# Reading an antibody interface with HxsD, one substitution at a time

Let's begin on the surface that the antibody covers. Our target is HxsD, a bacterial His-Xaa-Ser system protein, and the patch runs along a helix, through a short turn and onto a neighbouring strand. It mixes aromatic and aliphatic side chains with charged groups and exposed backbone.

Here is the target sequence: MLERVISFDPAAYSLETIQRAAYRYIDKFSIGFNVKEASIDCILQFDKEVDDLDGVIQDFRKEVLDQHLRARIAKETESIRHLILAHAFSRTGLV

And here is the starting antibody Fv: VH: QVQLVQSGAEVKKPGASVKVSCKAFGYGSDSLAIHWVRQAPGQGLEWVGWIYLKPGKTNYAQKFQGRVTMTRDTSISTAYMELSRLRSDDTAVYYCARFTPDILAADIWGQGTMVTVSS VL: DIQMTQSPSSVSASVGDRVTIACRASEIIGSLLNWYQQRPGKAPQLLIYAASNLHSGVPSRFSGSGSGTDFTLTINSLQPEDFATYYCQQVQSWSTTFGGGTKLEIK

A model of the two together, with the target as the first chain:
């Protein structure tokens, strides 16, 4: 069993985002968390041999970023969509 | 509509084993985690473990390690929990629940299976 | 393991009251905390996920707050169907744990 520790800035990434990303890697590793004020430390445990362990870790970091960007885009798109719908709904009141 | 339907009540003697089933209806995805949670009469909820239907990975509470085995049959969307070397304090209702990464919570629960262990 | 401590273990209240239930984690769990309601003789049902998000169909009189280690569930203007047992659950660890429960009874 191999173990790797990687860290994320809690000001930039939530535990929720990291967990969502981690579940996509359920067939590659198990994850534990050590949460500190300035750091979210992820303890990755690999239960089988992986030819490119560093590659899997880089893919996981990318998925965390993707999940974060998806959540941020969804929040921003929701606000814009609500504005677009409010504007469209009020078009009969605009001159 | 998503439903989890569990097998019927069981009465067992100390030292025996029990196997409870949990069948999912209303969706075809087998990429879900099924949690098993038990509740002794008059007591709170106790997490037993989970199985992720694909790839079949399991995670057990330390208390049950060595006595519980969780399996699945993805062709019929069914998860199983087997508990061995039963004791009277294993008497409980055993629930299965769907856990989804989208919300990181158990949003669908089975009806529960009463397992009674008595001499 | 992350221990979850609920308080009080039981509370008596009347229809229309406001009730607050507390849950404390032994480690920082961020916002990875869920609340469940269990009516007598029934399976638990999800109320709140990620500390403060109401699950679909849950009345707005329920609210959740907190982060880190200290969390609360608040029920405003209790209704007869709210008399049940409430459980918190941490999901920071893949080895999840529940709180001991809070039984809400009619006064």
């Amino acid at each position: 069993m191999l173990e790797r520790v990687i860290s994320f800035d809690p000001a930039a990434y939530s535990l929720e985002t990291i967990q969502r990303a981690a579940y996509r890697y359920i067939d590659k590793f198990s994850i534990g968390f050590n949460v500190k004020e300035a750091s979210i430390d992820c303890i990755l445990q690999f239960d089988k041999e992986v030819d490119d362990l560093d590659g899997v870790i880089q893919d996981f970091r990318k998925e965390v970023l993707d999940q974060h960007l998806r959540a941020r885009i969804a929040k921003e798109t929701e606000s814009i969509r609500h504005l677009i719908l409010a504007h469209a709904f009020s078009r009969t009141g605009l001159v | 509509q998503v439903q989890l339907v569990q097998s019927g009540a069981e009465v067992k003697k100390p030292g025996a084993s029990v196997k409870v089933s949990c069948k999912a209806f209303g969706y075809g995805s087998d990429s879900l985690a099924i949690h098993w949670v038990r509740q002794a009469p008059g007591q709170g909820l106790e997490w037993v473990g989970w199985i992720y239907l694909k790839p079949g990975k399991t995670n057990y509470a330390q208390k049950f390690q060595g006595r519980v085995t969780m399996t699945r049959d993805t062709s019929i969307s069914t998860a199983y929990m087997e508990l061995s070397r039963l004791r009277s304090d294993d008497t409980a209702v055993y629930y299965c629940a769907r856990f989804t990464p989208d919300i990181l919570a158990a949003d669908i629960w089975g009806q529960g299976t009463m397992v009674t262990v008595s001499s | 393991d992350i221990q979850m401590t609920q308080s009080p273990s039981s509370v008596s209240a009347s229809v229309g009251d406001r009730v607050t239930i507390a849950c404390r984690a032994s480690e920082i769990i961020g916002s990875l905390l869920n609340w469940y309601q269990q009516r007598p003789g029934k399976a638990p049902q999800l109320l709140i996920y990620a500390a403060s998000n109401l699950h679909s169909g849950v009345p707005s009189r329920f609210s959740g707050s907190g982060s880190g280690t200290d969390f609360t569930l608040t029920i405003n203007s209790l209704q007869p169907e709210d008399f049940a047992t409430y459980y918190c659950q941490q999901v920071q660890s893949w080895s999840t744990t529940f709180g001991g429960g809070t039984k809400l009874e009619i006064k």

Numbering is sequential along each chain and follows no antibody scheme. Every structure here is modelled, and every verdict on binding is a prediction drawn from those models, with nothing measured. We compare each mutant with the reference, meaning the best design so far, which to begin with is the starting Fv.

## Light-chain Q92N

With light-chain Q92N, the mutant is expected to be a far weaker binder. In the reference, light-chain Gln92 rests against target Phe33 while its backbone hydrogen-bonds to target Gln19. Asparagine keeps the amide but is a methylene shorter, so it may fall short of the ring. The mutant has no reliable modelled pose in which to check that, and we keep glutamine.

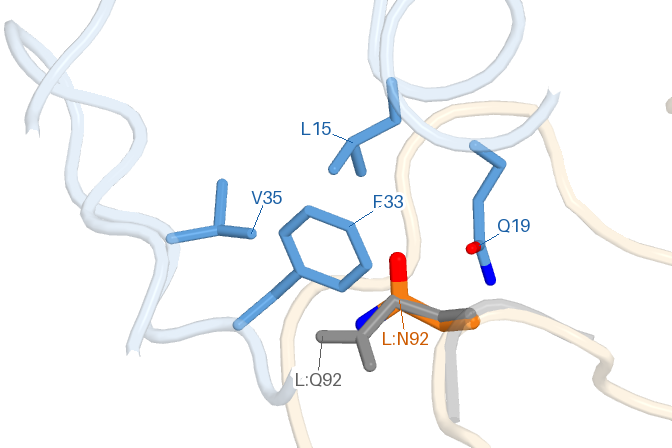
Light-chain Q92N laid onto the reference pose, with the old side chain gray, the new one orange, and target Leu15, Gln19, Phe33 and Val35 blue. Dashes in these pictures mark polar contacts in a single prediction; the text counts only contacts that most of the models share.

## Heavy-chain K57L

Heavy-chain K57L is also expected to give a much weaker binder. Consider what the lysine does: it lies against target Ile26 and hydrogen-bonds to target Ser30 and to the backbone of target Ile26 and Phe29. Leucine offers hydrocarbon but no donor group, which may be why no convincing complex emerges. The lysine stays.

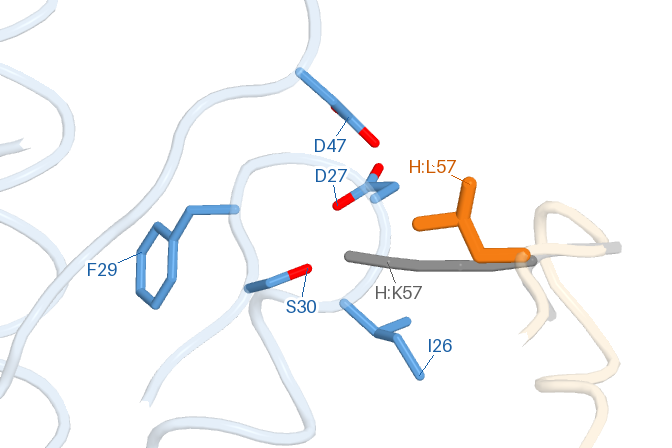
Heavy-chain K57L laid onto the reference pose, beside target Ile26, Asp27, Phe29, Ser30 and Asp47.

## Heavy-chain P101Y

For heavy-chain P101Y, we expect a far weaker binder. The proline, in CDR-H3, sits against target Tyr23. Tyrosine both frees the backbone and adds a large ring, so crowding or a changed loop shape could be responsible. The mutant's placement is too uncertain to tell, and the reference stands.

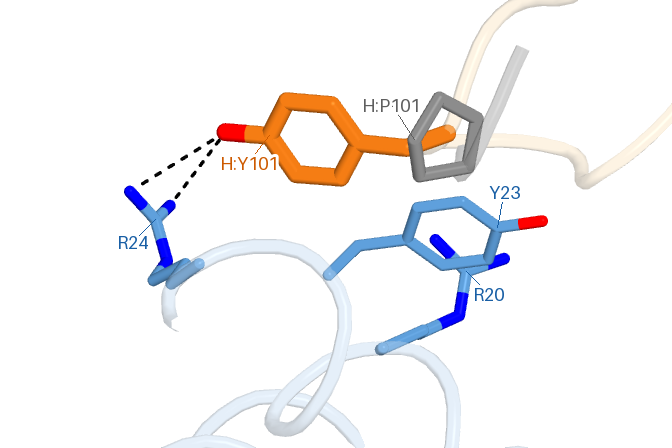
Heavy-chain P101Y with target Arg20, Tyr23 and Arg24.

## Heavy-chain Y52I

The heavy-chain Y52I mutant is expected to be a much weaker binder. This CDR-H2 tyrosine leans on target Tyr23 and Ile26, about a helical turn apart. Isoleucine is hydrophobic too, but it is shorter and branched, and probably cannot cover the same span. No dependable pose results, so we retain tyrosine.

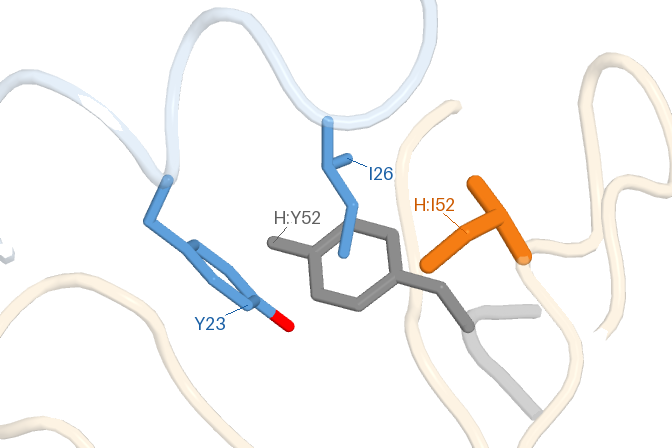
Heavy-chain Y52I with target Tyr23 and Ile26.

## Heavy-chain A33L

With heavy-chain A33L, the mutant is expected to be a stronger binder. Alanine at this CDR-H1 position makes no consistent contact with the target, whereas leucine reaches target Tyr23. The longer side chain plausibly fills spare room beside the ring and buries more nonpolar surface. This mutant becomes the reference.

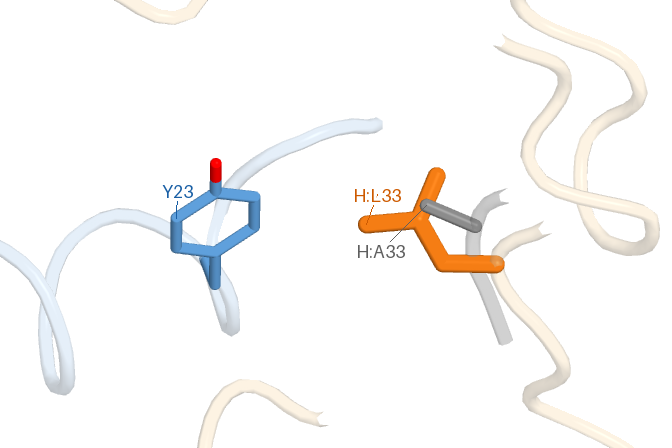
Heavy-chain A33L with target Tyr23.

## Heavy-chain T100D

Heavy-chain T100D is expected to give a stronger binder again. Here the contacts offer no explanation, because neither threonine nor aspartate touches the target consistently. An effect on the shape or charge of CDR-H3 is possible, but that is conjecture. We carry it forward together with heavy-chain A33L.

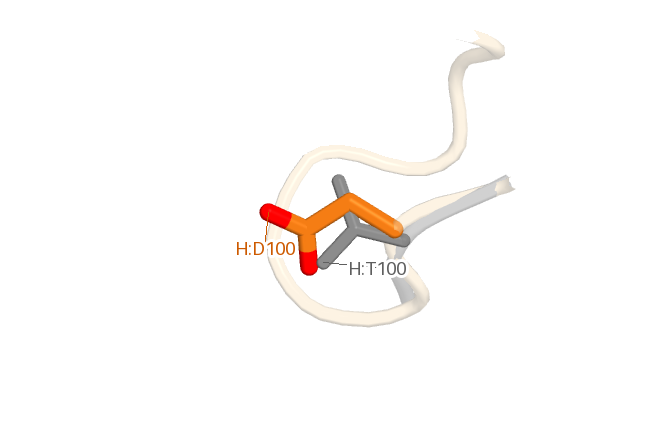
Heavy-chain T100D, with no target residue near enough to draw.

## Light-chain V91T

For light-chain V91T, we expect a binder of about the same strength. The valine hydrogen-bonds to target Gln19 through its backbone, and threonine, with nearly the same shape, does likewise. Nearby, light-chain Trp94 regains a hydrogen bond to target Tyr23, present at the start but absent from the current reference. That brings no clear advantage, and valine stays.

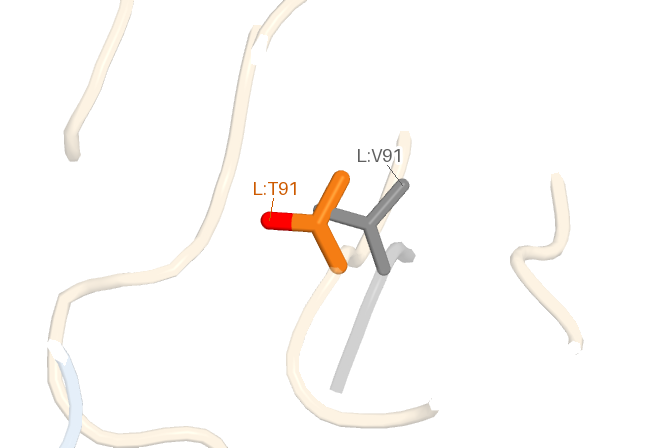
Light-chain V91T, with no target residue close enough to appear.

## Light-chain W94F

The light-chain W94F mutant is expected to be a far weaker binder. Tryptophan bridges helix and strand, touching target Ala22, Tyr23, Ile26, Ser30 and Ile31 and hydrogen-bonding to target Gln19. Phenylalanine keeps most of the packing but loses that bond and the contact with target Ser30.

Notice that the changes extend to the other chain. Heavy-chain Lys57 loses its bonds to target Ser30 and the target Phe29 backbone, and heavy-chain Pro101 leaves target Tyr23. The larger indole may therefore help seat the whole Fv, and we keep it.

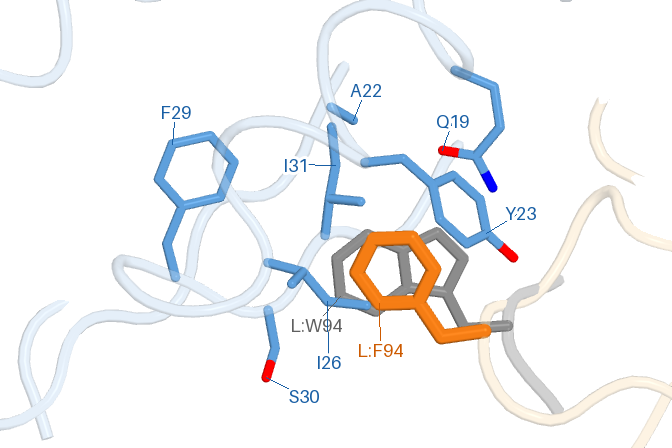
Light-chain W94F among target Gln19, Ala22, Tyr23, Ile26, Phe29, Ser30 and Ile31.

## Light-chain L32I

A much weaker binder is expected from light-chain L32I. This CDR-L1 leucine nestles against target Leu15 and Glu16. Its isomer branches closer to the backbone, which could spoil the fit against the helix, although the mutant cannot be placed with any certainty. Equal size and similar hydrophobicity do not make residues interchangeable. Leucine remains.

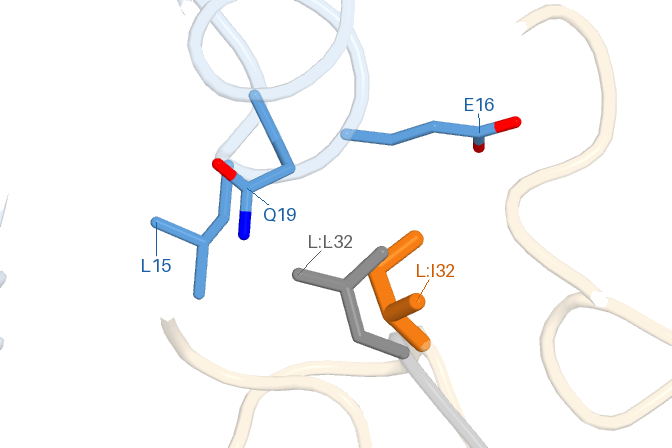
Light-chain L32I laid onto the reference pose, beside target Leu15, Glu16 and Gln19.

## Heavy-chain K57H

Heavy-chain K57H is expected to make a far weaker binder. Histidine touches target Ile26 and Asp27 but forms none of lysine's hydrogen bonds, and heavy-chain Pro55 loses contact with target Asp27. Although histidine can donate a hydrogen bond, its short, rigid side chain seems unable to deliver one to the turn. The reference is unchanged.

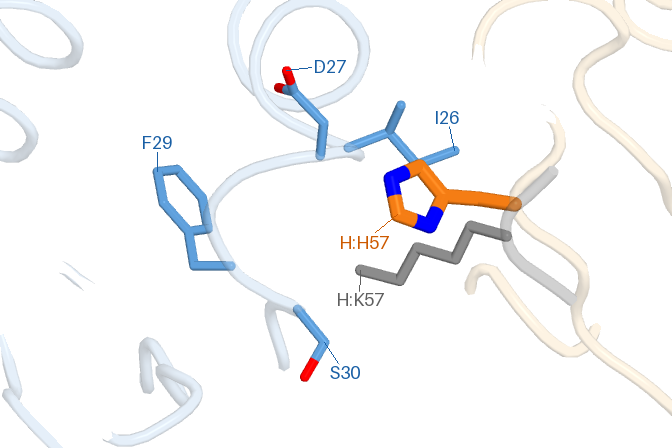
Heavy-chain K57H with target Ile26, Asp27, Phe29 and Ser30.

## Heavy-chain K57Y

With heavy-chain K57Y, we again expect a much weaker binder. No trustworthy pose shows what becomes of lysine's bonds to target Ile26, Phe29 and Ser30. Taken together, leucine, histidine and tyrosine suggest that this site favors a flexible chain with a positive tip, a natural partner for backbone carbonyls at the end of a helix. We stay with lysine.

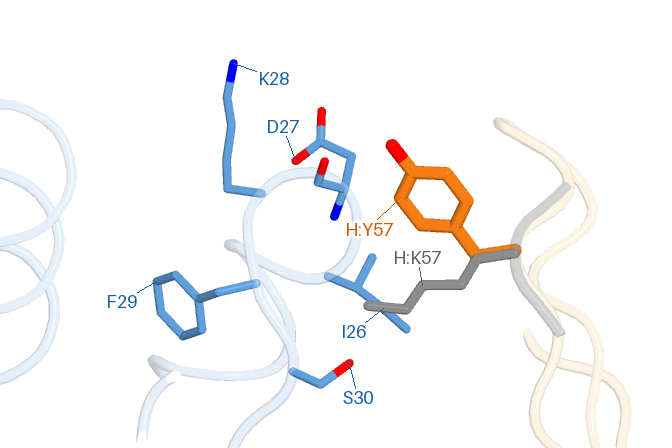
Heavy-chain K57Y laid onto the reference pose, beside target Ile26, Asp27, Lys28, Phe29 and Ser30.

## Heavy-chain P55S

A stronger binder is expected from heavy-chain P55S. Proline simply rests against target Asp27, while serine hydrogen-bonds to it, and a hydroxyl suits a carboxylate well. The neighbours adjust too: heavy-chain Leu33 now reaches target Ile26, heavy-chain Tyr52 meets target Asp27, and light-chain Trp94 recovers its bond to target Tyr23. The benefit may come from the new bond, from a less constrained CDR-H2, or from both. Serine joins heavy-chain A33L/T100D in the reference.

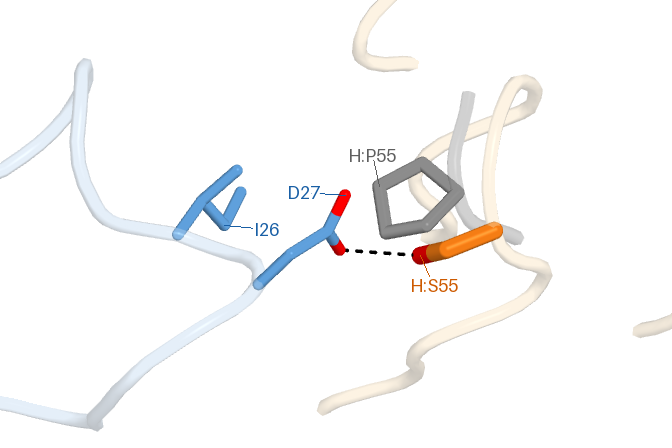
Heavy-chain P55S with target Ile26 and Asp27.

## Light-chain W94F with heavy-chain Ser55 in place

On this reference, light-chain W94F is expected to give a weaker binder, by a smaller margin than before. Phenylalanine covers the same target residues but cannot make tryptophan's hydrogen bonds to target Gln19 and Tyr23. Heavy-chain Ser55 also loses its bond to target Asp27, while heavy-chain Lys57 shifts its packing from target Ile26 to Asp27 and releases the target Phe29 backbone. In both backgrounds, then, the indole appears to support contacts beyond its own. Tryptophan stays.

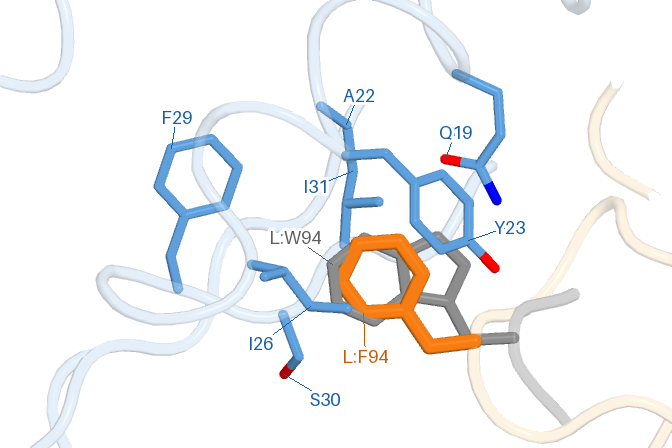
Light-chain W94F with target Gln19, Ala22, Tyr23, Ile26, Phe29, Ser30 and Ile31.

## Heavy-chain L33I

The heavy-chain L33I mutant is expected to be a comparable binder. Both isomers contact target Tyr23 and Ile26, so this position seems to need hydrophobic reach more than a particular branching pattern. Contrast that with light-chain position 32, where the same exchange is so costly. The reference keeps its leucine.

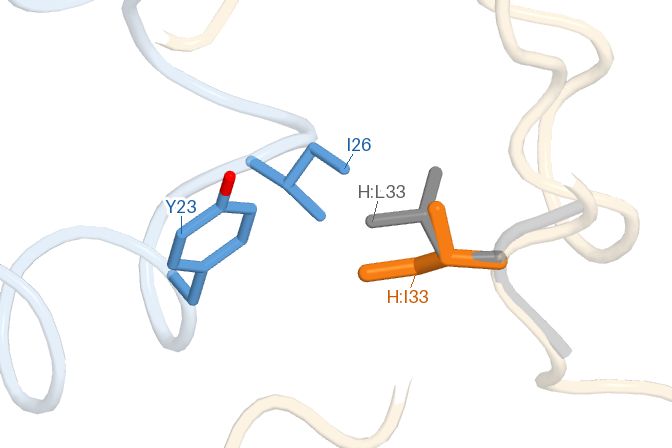
Heavy-chain L33I with target Tyr23 and Ile26.

## Light-chain Q92Y

Light-chain Q92Y leaves the expected binding strength about where it is. Tyrosine preserves the backbone bond to target Gln19 and the contact with target Phe33, adds packing against target Leu15 and Val35, and hydrogen-bonds to the target Phe33 backbone. However, light-chain Ile28 loses touch with target Val35, and heavy-chain Lys57 trades its bond to the target Phe29 backbone for a salt bridge with target Asp47. Gains and losses may cancel, and we keep glutamine.

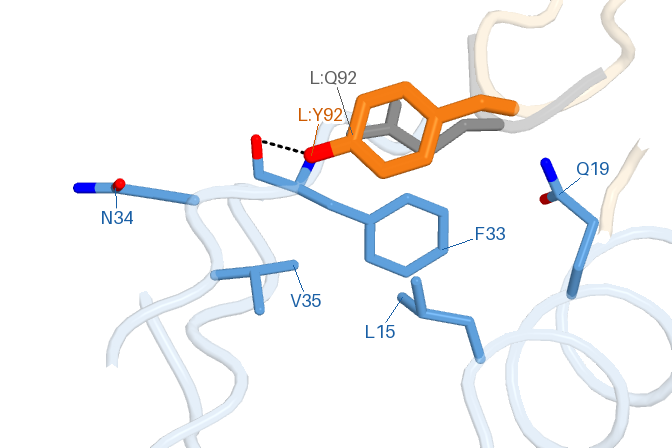
Light-chain Q92Y with target Leu15, Gln19, Phe33, Asn34 and Val35.

## Light-chain V91K

With light-chain V91K, the mutant is expected to be a far weaker binder. The contacts do not readily explain it. Lysine keeps the backbone bond to target Gln19 and adds a hydrogen bond to target Tyr23, and light-chain Ser31 gains bonds to target Glu16, although light-chain Gln92 parts from target Phe33. Perhaps housing a long, charged side chain here costs more than the new bonds return. Valine is retained.

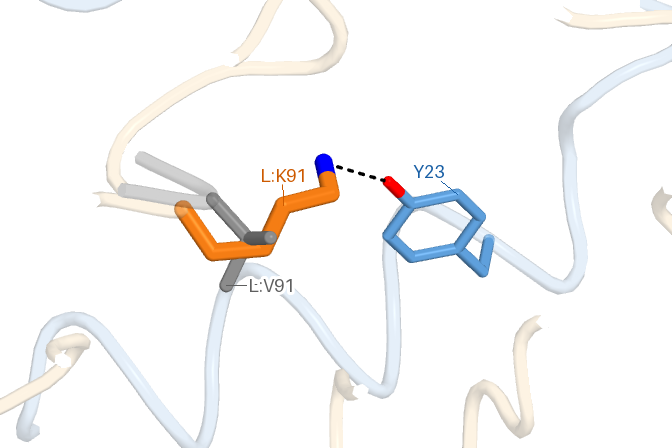
Light-chain V91K with target Tyr23.

## Heavy-chain S55Y

From heavy-chain S55Y we expect a binder of similar strength. Tyrosine lies against target Asp27 in place of serine's hydrogen bond. Heavy-chain Tyr52 loses that same aspartate, and heavy-chain Lys57 gains a salt bridge with target Asp47. So serine's bond looks replaceable: either other contacts compensate, or much of the earlier gain comes from removing proline. Serine remains in the reference.

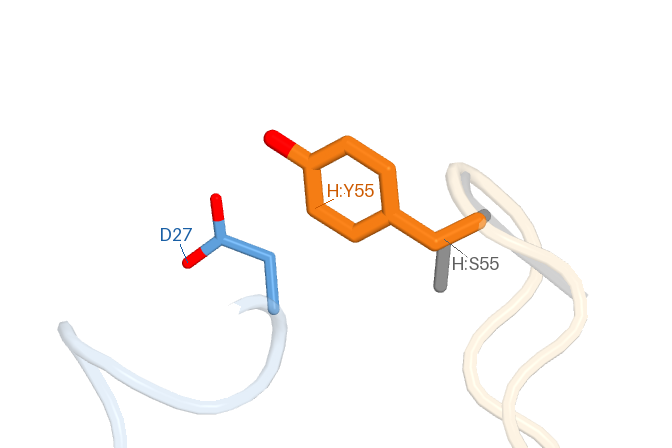
Heavy-chain S55Y with target Asp27.

## Heavy-chain P101A

The heavy-chain P101A mutant is expected to be about as strong a binder as the reference. Alanine touches target Tyr23 just as proline does. This suggests that proline's rigidity is dispensable, and that the trouble with tyrosine here, in an earlier background, is more likely its bulk. We leave proline in place.

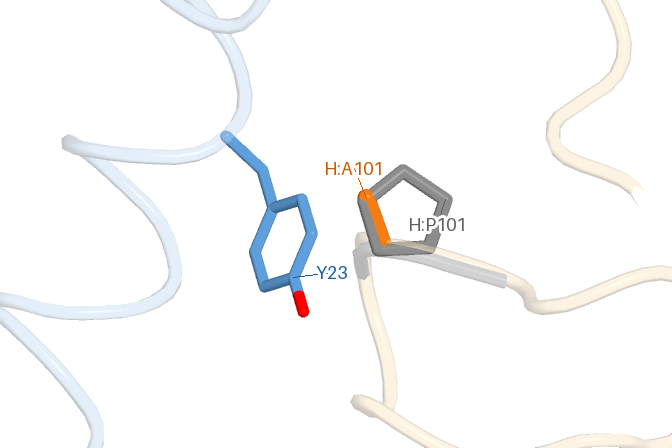
Heavy-chain P101A with target Tyr23.

## Heavy-chain A33L/P55S/T100D

The best design in this series carries heavy-chain A33L/P55S/T100D with an unchanged light chain. It is expected to be a far stronger binder than the starting Fv, and its interface is modelled with confidence.

Here is its sequence: VH: QVQLVQSGAEVKKPGASVKVSCKAFGYGSDSLLIHWVRQAPGQGLEWVGWIYLKSGKTNYAQKFQGRVTMTRDTSISTAYMELSRLRSDDTAVYYCARFDPDILAADIWGQGTMVTVSS VL: DIQMTQSPSSVSASVGDRVTIACRASEIIGSLLNWYQQRPGKAPQLLIYAASNLHSGVPSRFSGSGSGTDFTLTINSLQPEDFATYYCQQVQSWSTTFGGGTKLEIK

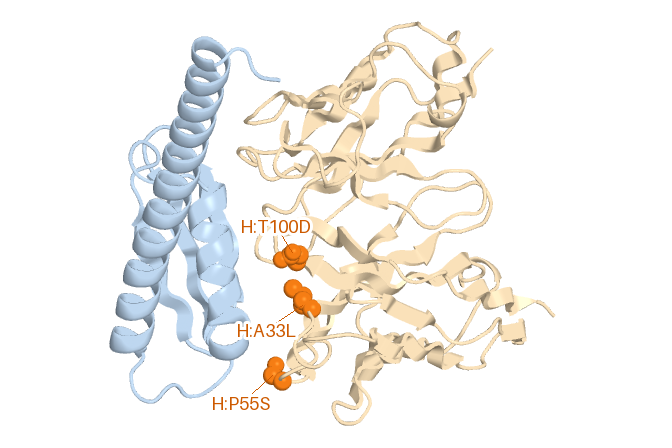
The whole final complex, with the target pale blue, the binder pale orange and the side chains of heavy-chain A33L/P55S/T100D as orange spheres.

So what does HxsD want from a binder? The predictions favor a close hydrophobic fit around target Tyr23 and Ile26. On the heavy chain, that means leucine or isoleucine at position 33, tyrosine over isoleucine at 52, and something compact, proline or alanine, at 101. Heavy-chain Trp50, Phe99 and Leu104 also line this patch, though no mutant tests them.

On the light chain, they favor Trp94, which combines a broad ring with hydrogen bonding, and Leu32 against the helix. Light-chain positions 91 and 92 hold target Gln19 through their backbones, yet their side chains matter: valine or threonine suits the former, and glutamine or tyrosine, long enough to reach target Phe33, suits the latter.

At the end of the target helix, they favor heavy-chain Lys57 for its bonds to the turn, with serine or tyrosine in preference to proline at heavy-chain position 55. Aspartate is preferred to threonine at heavy-chain position 100, for reasons the contacts leave open.

They argue against replacing heavy-chain Lys57, against shrinking heavy-chain Tyr52 or light-chain Gln92 or Trp94, and against moving the branch of light-chain Leu32. They also warn us off a bulky ring at heavy-chain position 101 and a long, charged side chain at light-chain position 91, even when the latter brings extra hydrogen bonds.